# Designing a nanobody against a Devosia DUF2190 protein

The target is a DUF2190 family protein from Devosia, possibly just one domain of it: MKNFLSSGATITLTSAGAKASGTPYVAGDLVGIAGHSALTNEPVVLHLIGEFELPKKTAEAWAIGATLYWDPATSVCTTTAGELKKIGNASVAALAADTAGIVRLSN

The starting design is a nanobody, numbered here straight along its chain: QVQLVESGGGLVQAGGSLRLSCAASGFIYDILTMAWYRQAPGKEREWVAAINRGGDTAKYADSVKGRFTISRDNAKNTVYLQMNSLKPEDTAVYYCYVLNRGQYWGQGTQVTVSA

A model of the two together, with the target as the first chain:
């Protein structure tokens, strides 16, 4: 294929702020996971594919397949869309009291 | 084989204390949430306490706040529930729960609090 560039599993962008490794980063309608820490104006590699342990909104249960959104204000994943960006789907059910869940990235 | 083994249950008088332990084995990856649930006869299983992967954030059901303390030792993959000022209402089978690429439950340990 002459137009193949990469799998698209990662992208690299200039970080708009300090970013800790393993945390979600919102880039337009994409939500990726930072593969390493980065300071403001440094390159950061975002993972766009895979399953990740991410913080879960308190008292919210997730069924397998539930659509999840990233809330950067509270740093949790939630089933409540509002104006938040989709980060993926729950690949494992999570109970209301679980502090984290397993998210398969999907935008 | 993944296993969760609870211990430390038993009979205690009201006002007494017990310490529950749950040793997790057979997990390859780090365990995320560890928690305790309980089920009294004729009632639904209810959440008691949960602790995050790092062991630094604990949450409790209102009915046990101030009396129960959850902690974990990640070197041993073991979660603890220190239960103080026990009441007859705390009588239940206590279940260990872990989240690790799936939901896993122990077999339970009986706690009985006599008046």
């Amino acid at each position: 294929m002459k137009n193949f560039l990469s799998s698209g599993a990662t992208i690299t962008l200039t970080s708009a702020g300090a970013k800790a490794s393993g945390t979600p980063y919102v880039a337009g309608d994409l939500v990726g996971i930072a593969g390493h820490s980065a300071l403001t104006n440094e390159p950061v590699v975002l993972h766009l594919i895979g399953e990740f342990e991410l913080p879960k909104k308190t008292a919210e249960a997730w069924a397998i397949g539930a659509t999840l959104y990233w809330d950067p204000a509270t740093s949790v994943c939630t089933t409540t869309a509002g104006e938040l960006k989709k980060i993926g789907n729950a690949s494992v059910a999570a109970l209301a009291a679980d502090t984290a869940g397993i998210v398969r990235l999907s935008n | 084989q993944v296993q969760l083994v609870e211990s430390g249950g038993g009979l205690v008088q009201a006002g007494g204390s017990l310490r529950l332990s749950c040793a997790a084995s057979g997990f390859i990856y780090d365990i995320l949430t560890m928690a305790w649930y309980r089920q009294a006869p004729g009632k639904e299983r209810e959440w008691v306490a949960a602790i995050n992967r790092g062991g630094d954030t604990a949450k409790y059901a209102d009915s046990v706040k101030g009396r129960f303390t959850i902690s974990r030792d990640n070197a041993k993959n073991t979660v603890y529930l220190q239960m103080n000022s026990l009441k007859p209402e705390d009588t239940a089978v206590y279940y260990c729960y872990v989240l690790n690429r799936g939901q896993y439950w122990g077999q339970g340990t009986q706690v009985t609090v006599s008046a």

The nanobody sits mainly against the target's loop from Ala93 to Thr99. Its Tyr37, Tyr97, Gln103 and Trp105 gather around the target's Leu95, while Trp47 covers Ala97 and Thr33 hydrogen-bonds to Thr99. Two binder arginines, Arg53 and Arg101, form salt bridges with the target's Glu53 and Glu51, respectively.

All structures here are computed rather than measured, so every effect on binding is a prediction.

1. Is mutating Tyr97 to Phe likely to hurt the interaction with the target? Yes, it is predicted to. This CDR3 tyrosine lies against the target's Leu95 and Asp98 and hydrogen-bonds to the aspartate. The mutant cannot be placed reliably, but Phe keeps the ring and lacks only the hydroxyl, which suggests that the hydrogen bond matters.

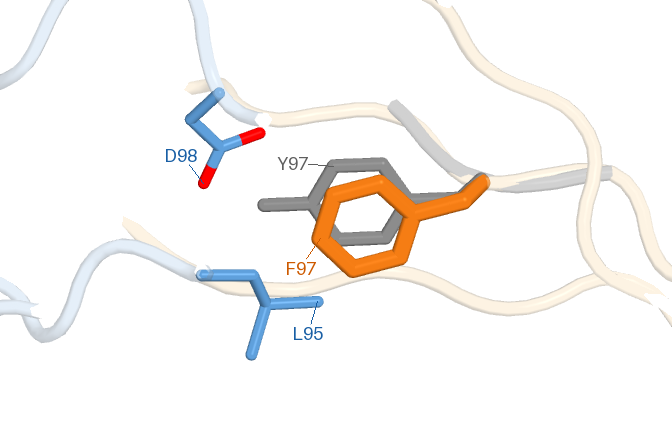
Tyr97 to Phe overlaid on the earlier pose near the target's Leu95 and Asp98, with the old side chain gray, the new one orange and target residues blue. Each close-up shows one of several predicted models, with close polar atoms joined by dashes; the text follows the consensus of the predictions, so the two can differ.

2. Does Arg101 to Ile make this binder stickier? No, it is predicted to be less sticky. In the starting design, this CDR3 arginine pairs with the target's Glu51. Isoleucine is short and uncharged and cannot make that salt bridge, a plausible reason for the decline, although the mutant's own position is uncertain.

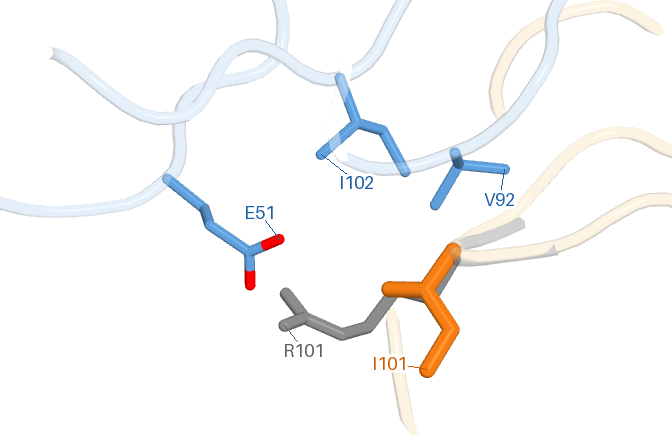
Arg101 to Ile overlaid on the earlier pose, with the target's Glu51, Val92 and Ile102.

3. What happens to binding if we go with Arg101 to Gly? Predicted binding gets weaker, and no dependable pose emerges. Glycine removes the side chain that reaches the target's Glu51 and may also loosen CDR3. With no bulk added, isoleucine's awkward shape is unlikely to be the whole story at this position.

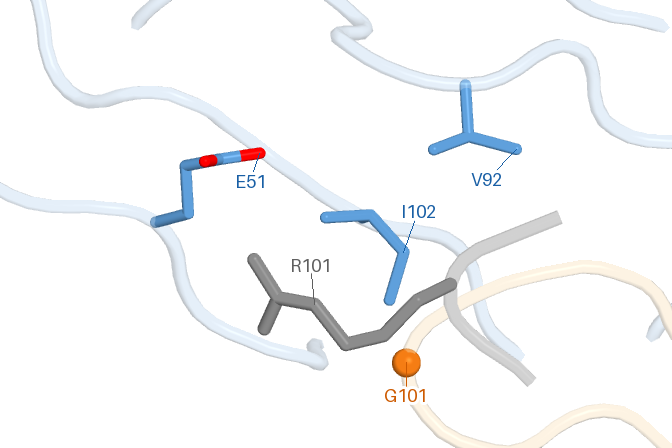
Arg101 to Gly, with the target's Glu51, Val92 and Ile102.

4. How should Leu32 to Tyr rank against the running best? Below it in predicted binding. Leu32, in CDR1, rests against Glu53 and Ile102 in the target's strands. The mutant's contacts are unclear, but a long, rigid aromatic side chain may be too much for the space that leucine occupies.

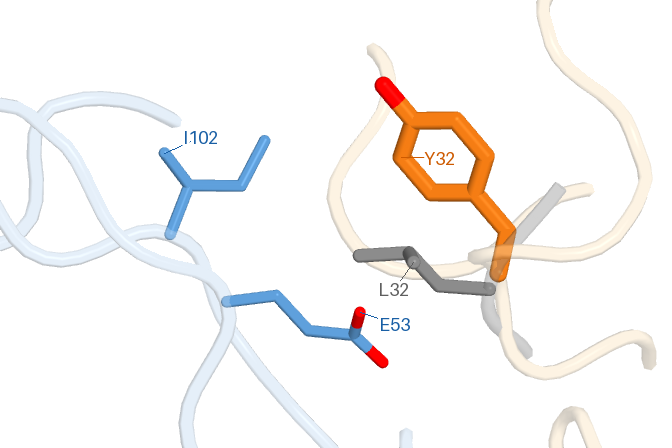
Leu32 to Tyr overlaid on the earlier pose, with the target's Glu53 and Ile102.

5. Is Arg101 to Val likely to hurt the interaction? Yes, the prediction is that it does, and the binder's placement becomes doubtful. Like isoleucine and glycine, valine offers the target's Glu51 no positive charge. That shared loss suggests arginine's charge or reach is useful in the starting design.

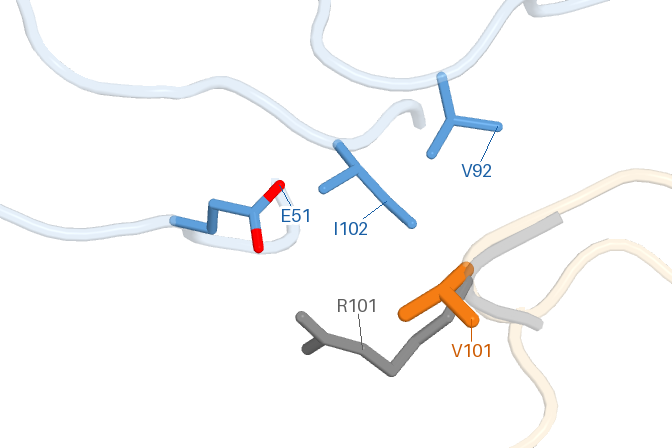
Arg101 to Val overlaid on the earlier pose, with the target's Glu51, Val92 and Ile102.

6. Do Tyr97 to Asn and Gln103 to Val together make the binder stickier? No, the model makes it less sticky, with no clear pose. Gln103, in CDR3, hydrogen-bonds to the backbone of the target's Ala93 and touches Ala93 and Leu95. Valine's side chain cannot make that bond, and asparagine lacks tyrosine's ring and reach toward Asp98. Either mutation, or both, could be responsible.

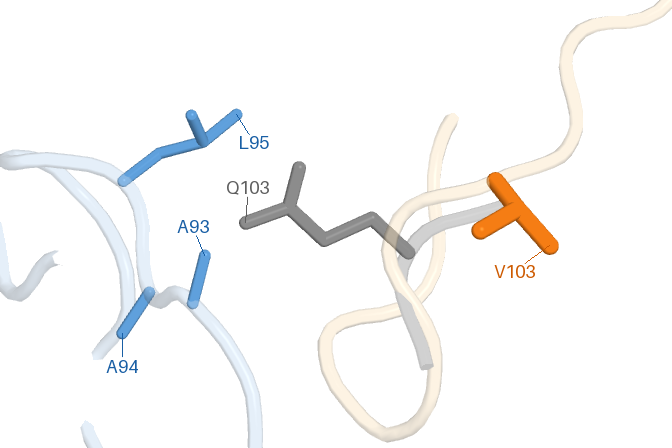
Gln103 to Val overlaid on the earlier pose, with the target's Ala93, Ala94 and Leu95.

7. What happens to binding with Tyr97 to Glu? It is expected to weaken. The mutant's arrangement is uncertain, but glutamate gives up the ring beside the target's Leu95 and would bring a negative charge toward Asp98. A hydrogen-bond donor is replaced by a group that probably repels its former partner.

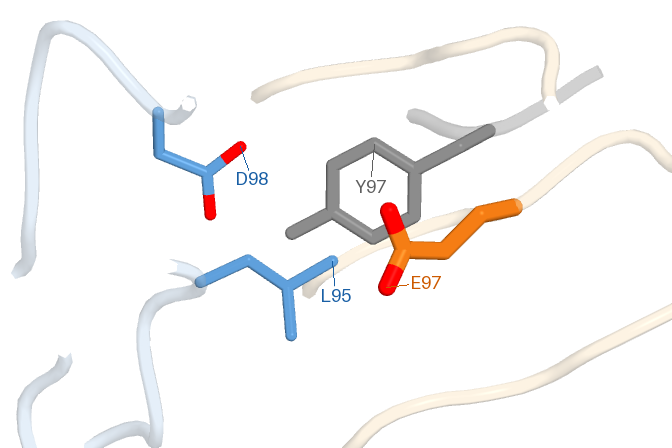
Tyr97 to Glu, with the target's Leu95 and Asp98.

8. Where does Gly102 to Leu rank against the running best? Below it, according to the prediction. This CDR3 glycine only grazes the target's Val92, and the leucine mutant yields no trustworthy pose. The loop may lack room for a side chain or need glycine's backbone freedom; the contacts do not settle which.

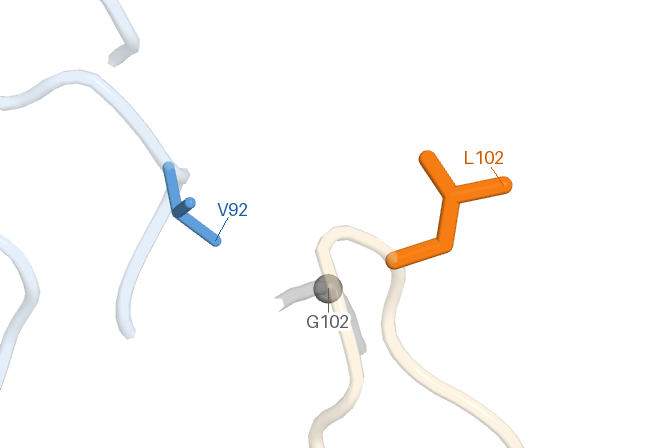
Gly102 to Leu, with the target's Val92.

9. Are Ile51 to Ala and Tyr97 to Pro likely to hurt the interaction? Yes, the pair is predicted to hurt, and its pose is unresolved. Ile51, in CDR2, has no lasting contact with the target, though shrinking it could disturb the nanobody's own packing. Proline removes the hydroxyl that bonds to the target's Asp98 and constrains the backbone. Their separate effects are unknown.

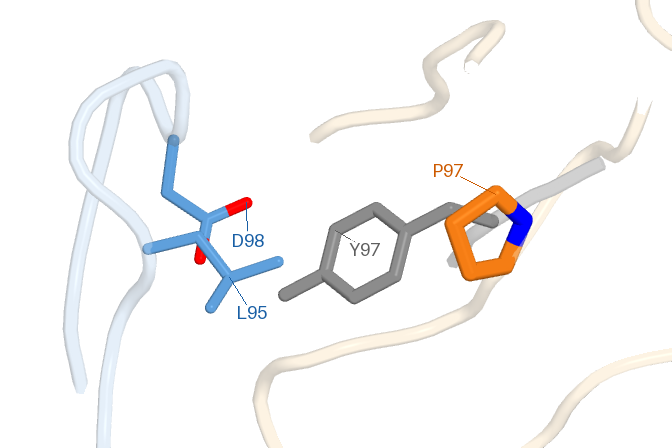
Tyr97 to Pro overlaid on the earlier pose, with the target's Leu95 and Asp98.

10. Does Leu99 to Asp make the binder stickier? No, it comes out less sticky in the model. Leu99, in CDR3, lies against the target's Asp98. There is no reliable structure for the mutant, but putting one aspartate next to another would be expected to cause repulsion.

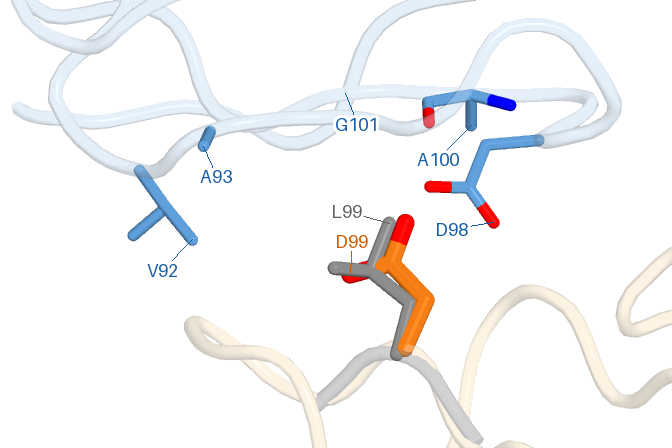
Leu99 to Asp overlaid on the earlier pose, with the target's Val92, Ala93, Asp98, Ala100 and Gly101.

11. What happens to binding if we go with Leu99 to Phe? Predicted binding improves. Where leucine touches the target's Asp98, phenylalanine also reaches Val92, Ala94, Gly101 and Ile102. Covering this largely nonpolar patch without adding charge probably outweighs a lost packing contact between the binder's Gln103 and the target's Ala93. Phe99 is carried into the new running best.

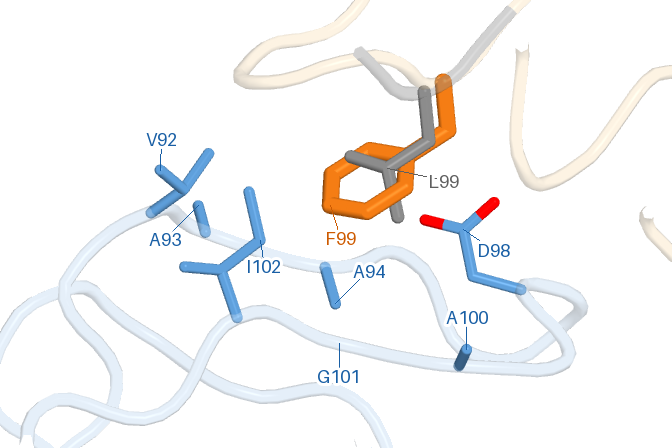
Leu99 to Phe, with target residues including Val92, Ala94, Asp98, Gly101 and Ile102.

12. How should a design with Asn52 to Leu and Arg53 to Leu rank against the running best? Far below it in predicted binding. In CDR2, Asn52 sits against the target's Thr99 and Arg53 forms the salt bridge with Glu53. Two leucines would present a greasy surface to these polar partners. That mismatch is plausible, but the pose is uncertain and neither mutation can be blamed alone.

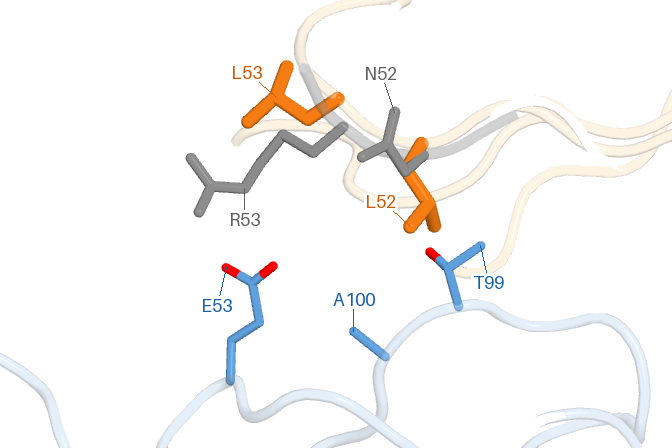
Asn52 to Leu and Arg53 to Leu overlaid on the earlier pose, with the target's Glu53, Thr99 and Ala100.

13. Is Ala50 to Phe likely to hurt the interaction? Yes, and the predicted loss is large. Ala50, in CDR2, just brushes the target's Ala97, which is already covered by the binder's Trp47. No convincing pose is found, and the likely difficulty is that a phenyl ring crowds the spot where the target's loop needs to sit.

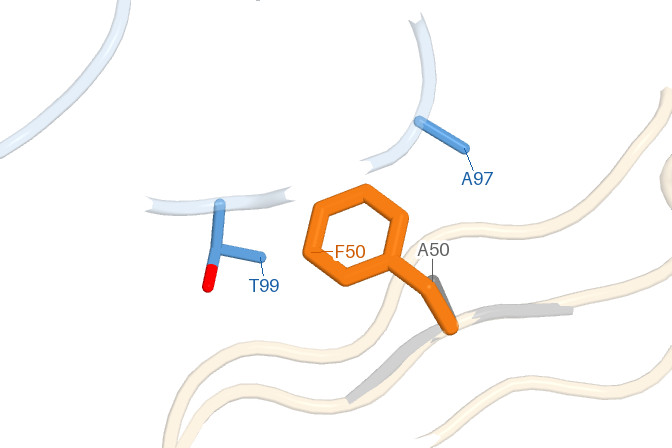
Ala50 to Phe overlaid on the earlier pose, with the target's Ala97 and Thr99.

14. Do Lys59 to His and Phe99 to Gly together make the binder stickier? Yes, it is predicted to be stickier. In the running best, CDR2's Lys59 makes only glancing contact with the target's Thr58, whereas histidine nestles against it and forms a hydrogen bond. Gly99 gives up phenylalanine's broad contacts and merely skims Asp98. Elsewhere, the binder's Tyr37 and Ala50 now press against the target's Ala97, and Tyr37 hydrogen-bonds to its backbone. The loop may be seating differently, though neither mutation can be credited alone. Both join the running best.

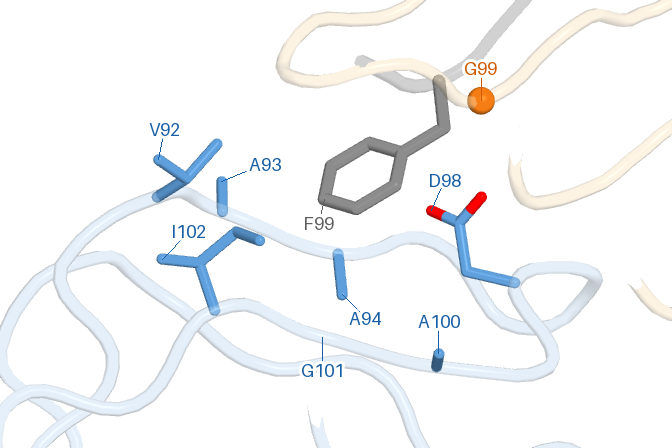
Phe99 to Gly, with target residues including Val92, Ala94, Asp98, Gly101 and Ile102.

15. What happens to binding with Met34 to Asp and Gln103 to Arg? It is predicted to get much weaker, leaving the pose in doubt. Met34, in CDR1, has no consistent target contact, but this position usually points into a nanobody's core, where a charge is costly. Arginine may be too long to reproduce Gln103's bond to the target's Ala93 backbone and its fit against Leu95. Either change could contribute.

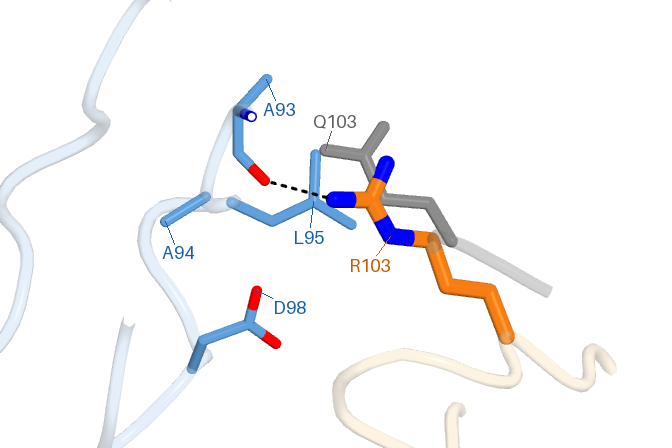
Gln103 to Arg, with the target's Ala93, Ala94, Leu95 and Asp98.

16. How should Leu32 to Ile rank against the running best? Above it in predicted binding. Leucine in the running best and isoleucine in the mutant both lean against the target's Glu53, so the contacts do not explain the gain. Isoleucine keeps leucine's size, unlike tyrosine, and its different branching may subtly improve the fit. Ile32 is kept.

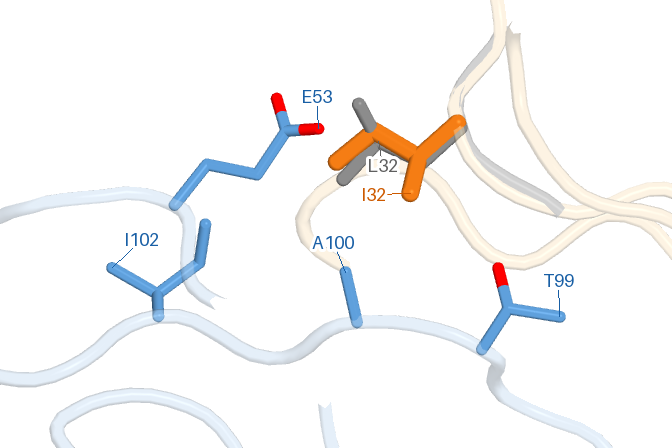
Leu32 to Ile, with the target's Glu53, Thr99, Ala100 and Ile102.

The best design overall differs from the start by Leu32 to Ile, Lys59 to His and Leu99 to Gly: QVQLVESGGGLVQAGGSLRLSCAASGFIYDIITMAWYRQAPGKEREWVAAINRGGDTAHYADSVKGRFTISRDNAKNTVYLQMNSLKPEDTAVYYCYVGNRGQYWGQGTQVTVSA

Its predicted binding is far better than the starting design's, with moderate confidence in the modelled interface.

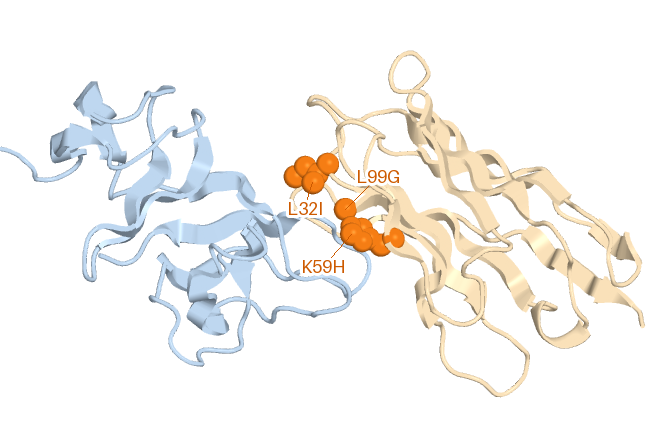
The final complex, with the target pale blue, the binder pale orange and the side chains that differ from the start shown as orange spheres.

So what does this target want from a binder? The predictions favor a close fit around its Ala93 to Thr99 loop. The binder's Tyr97 is central, with a ring against Leu95 and Ala97 and a hydroxyl for Asp98; every design that replaces it fares worse. Trp105 and Gln103 also flank Leu95, while Tyr37, Trp47 and a small Ala50 surround Ala97. Hydrogen bonds from the binder's Tyr37, Gln103 and Thr33 hold the loop at Ala97, Ala93 and Thr99.

Around that loop, the models favor a medium-sized aliphatic residue at binder position 32, Asn52 beside the target's Thr99, Arg53 paired with Glu53, and His59 bonded to Thr58. Position 99 accommodates phenylalanine or, together with His59, glycine. Arginine beats each replacement tried at 101, although in the final model it contacts the target's Ile102 and the Glu51 salt bridge is no longer seen.

The predictions argue against acidic side chains at binder positions 97 and 99, near the target's Asp98, and against added bulk at 32, 50 and 102. They also disfavor trading the polar pair at 52 and 53 for leucines, or putting charges at 34 and 103 together.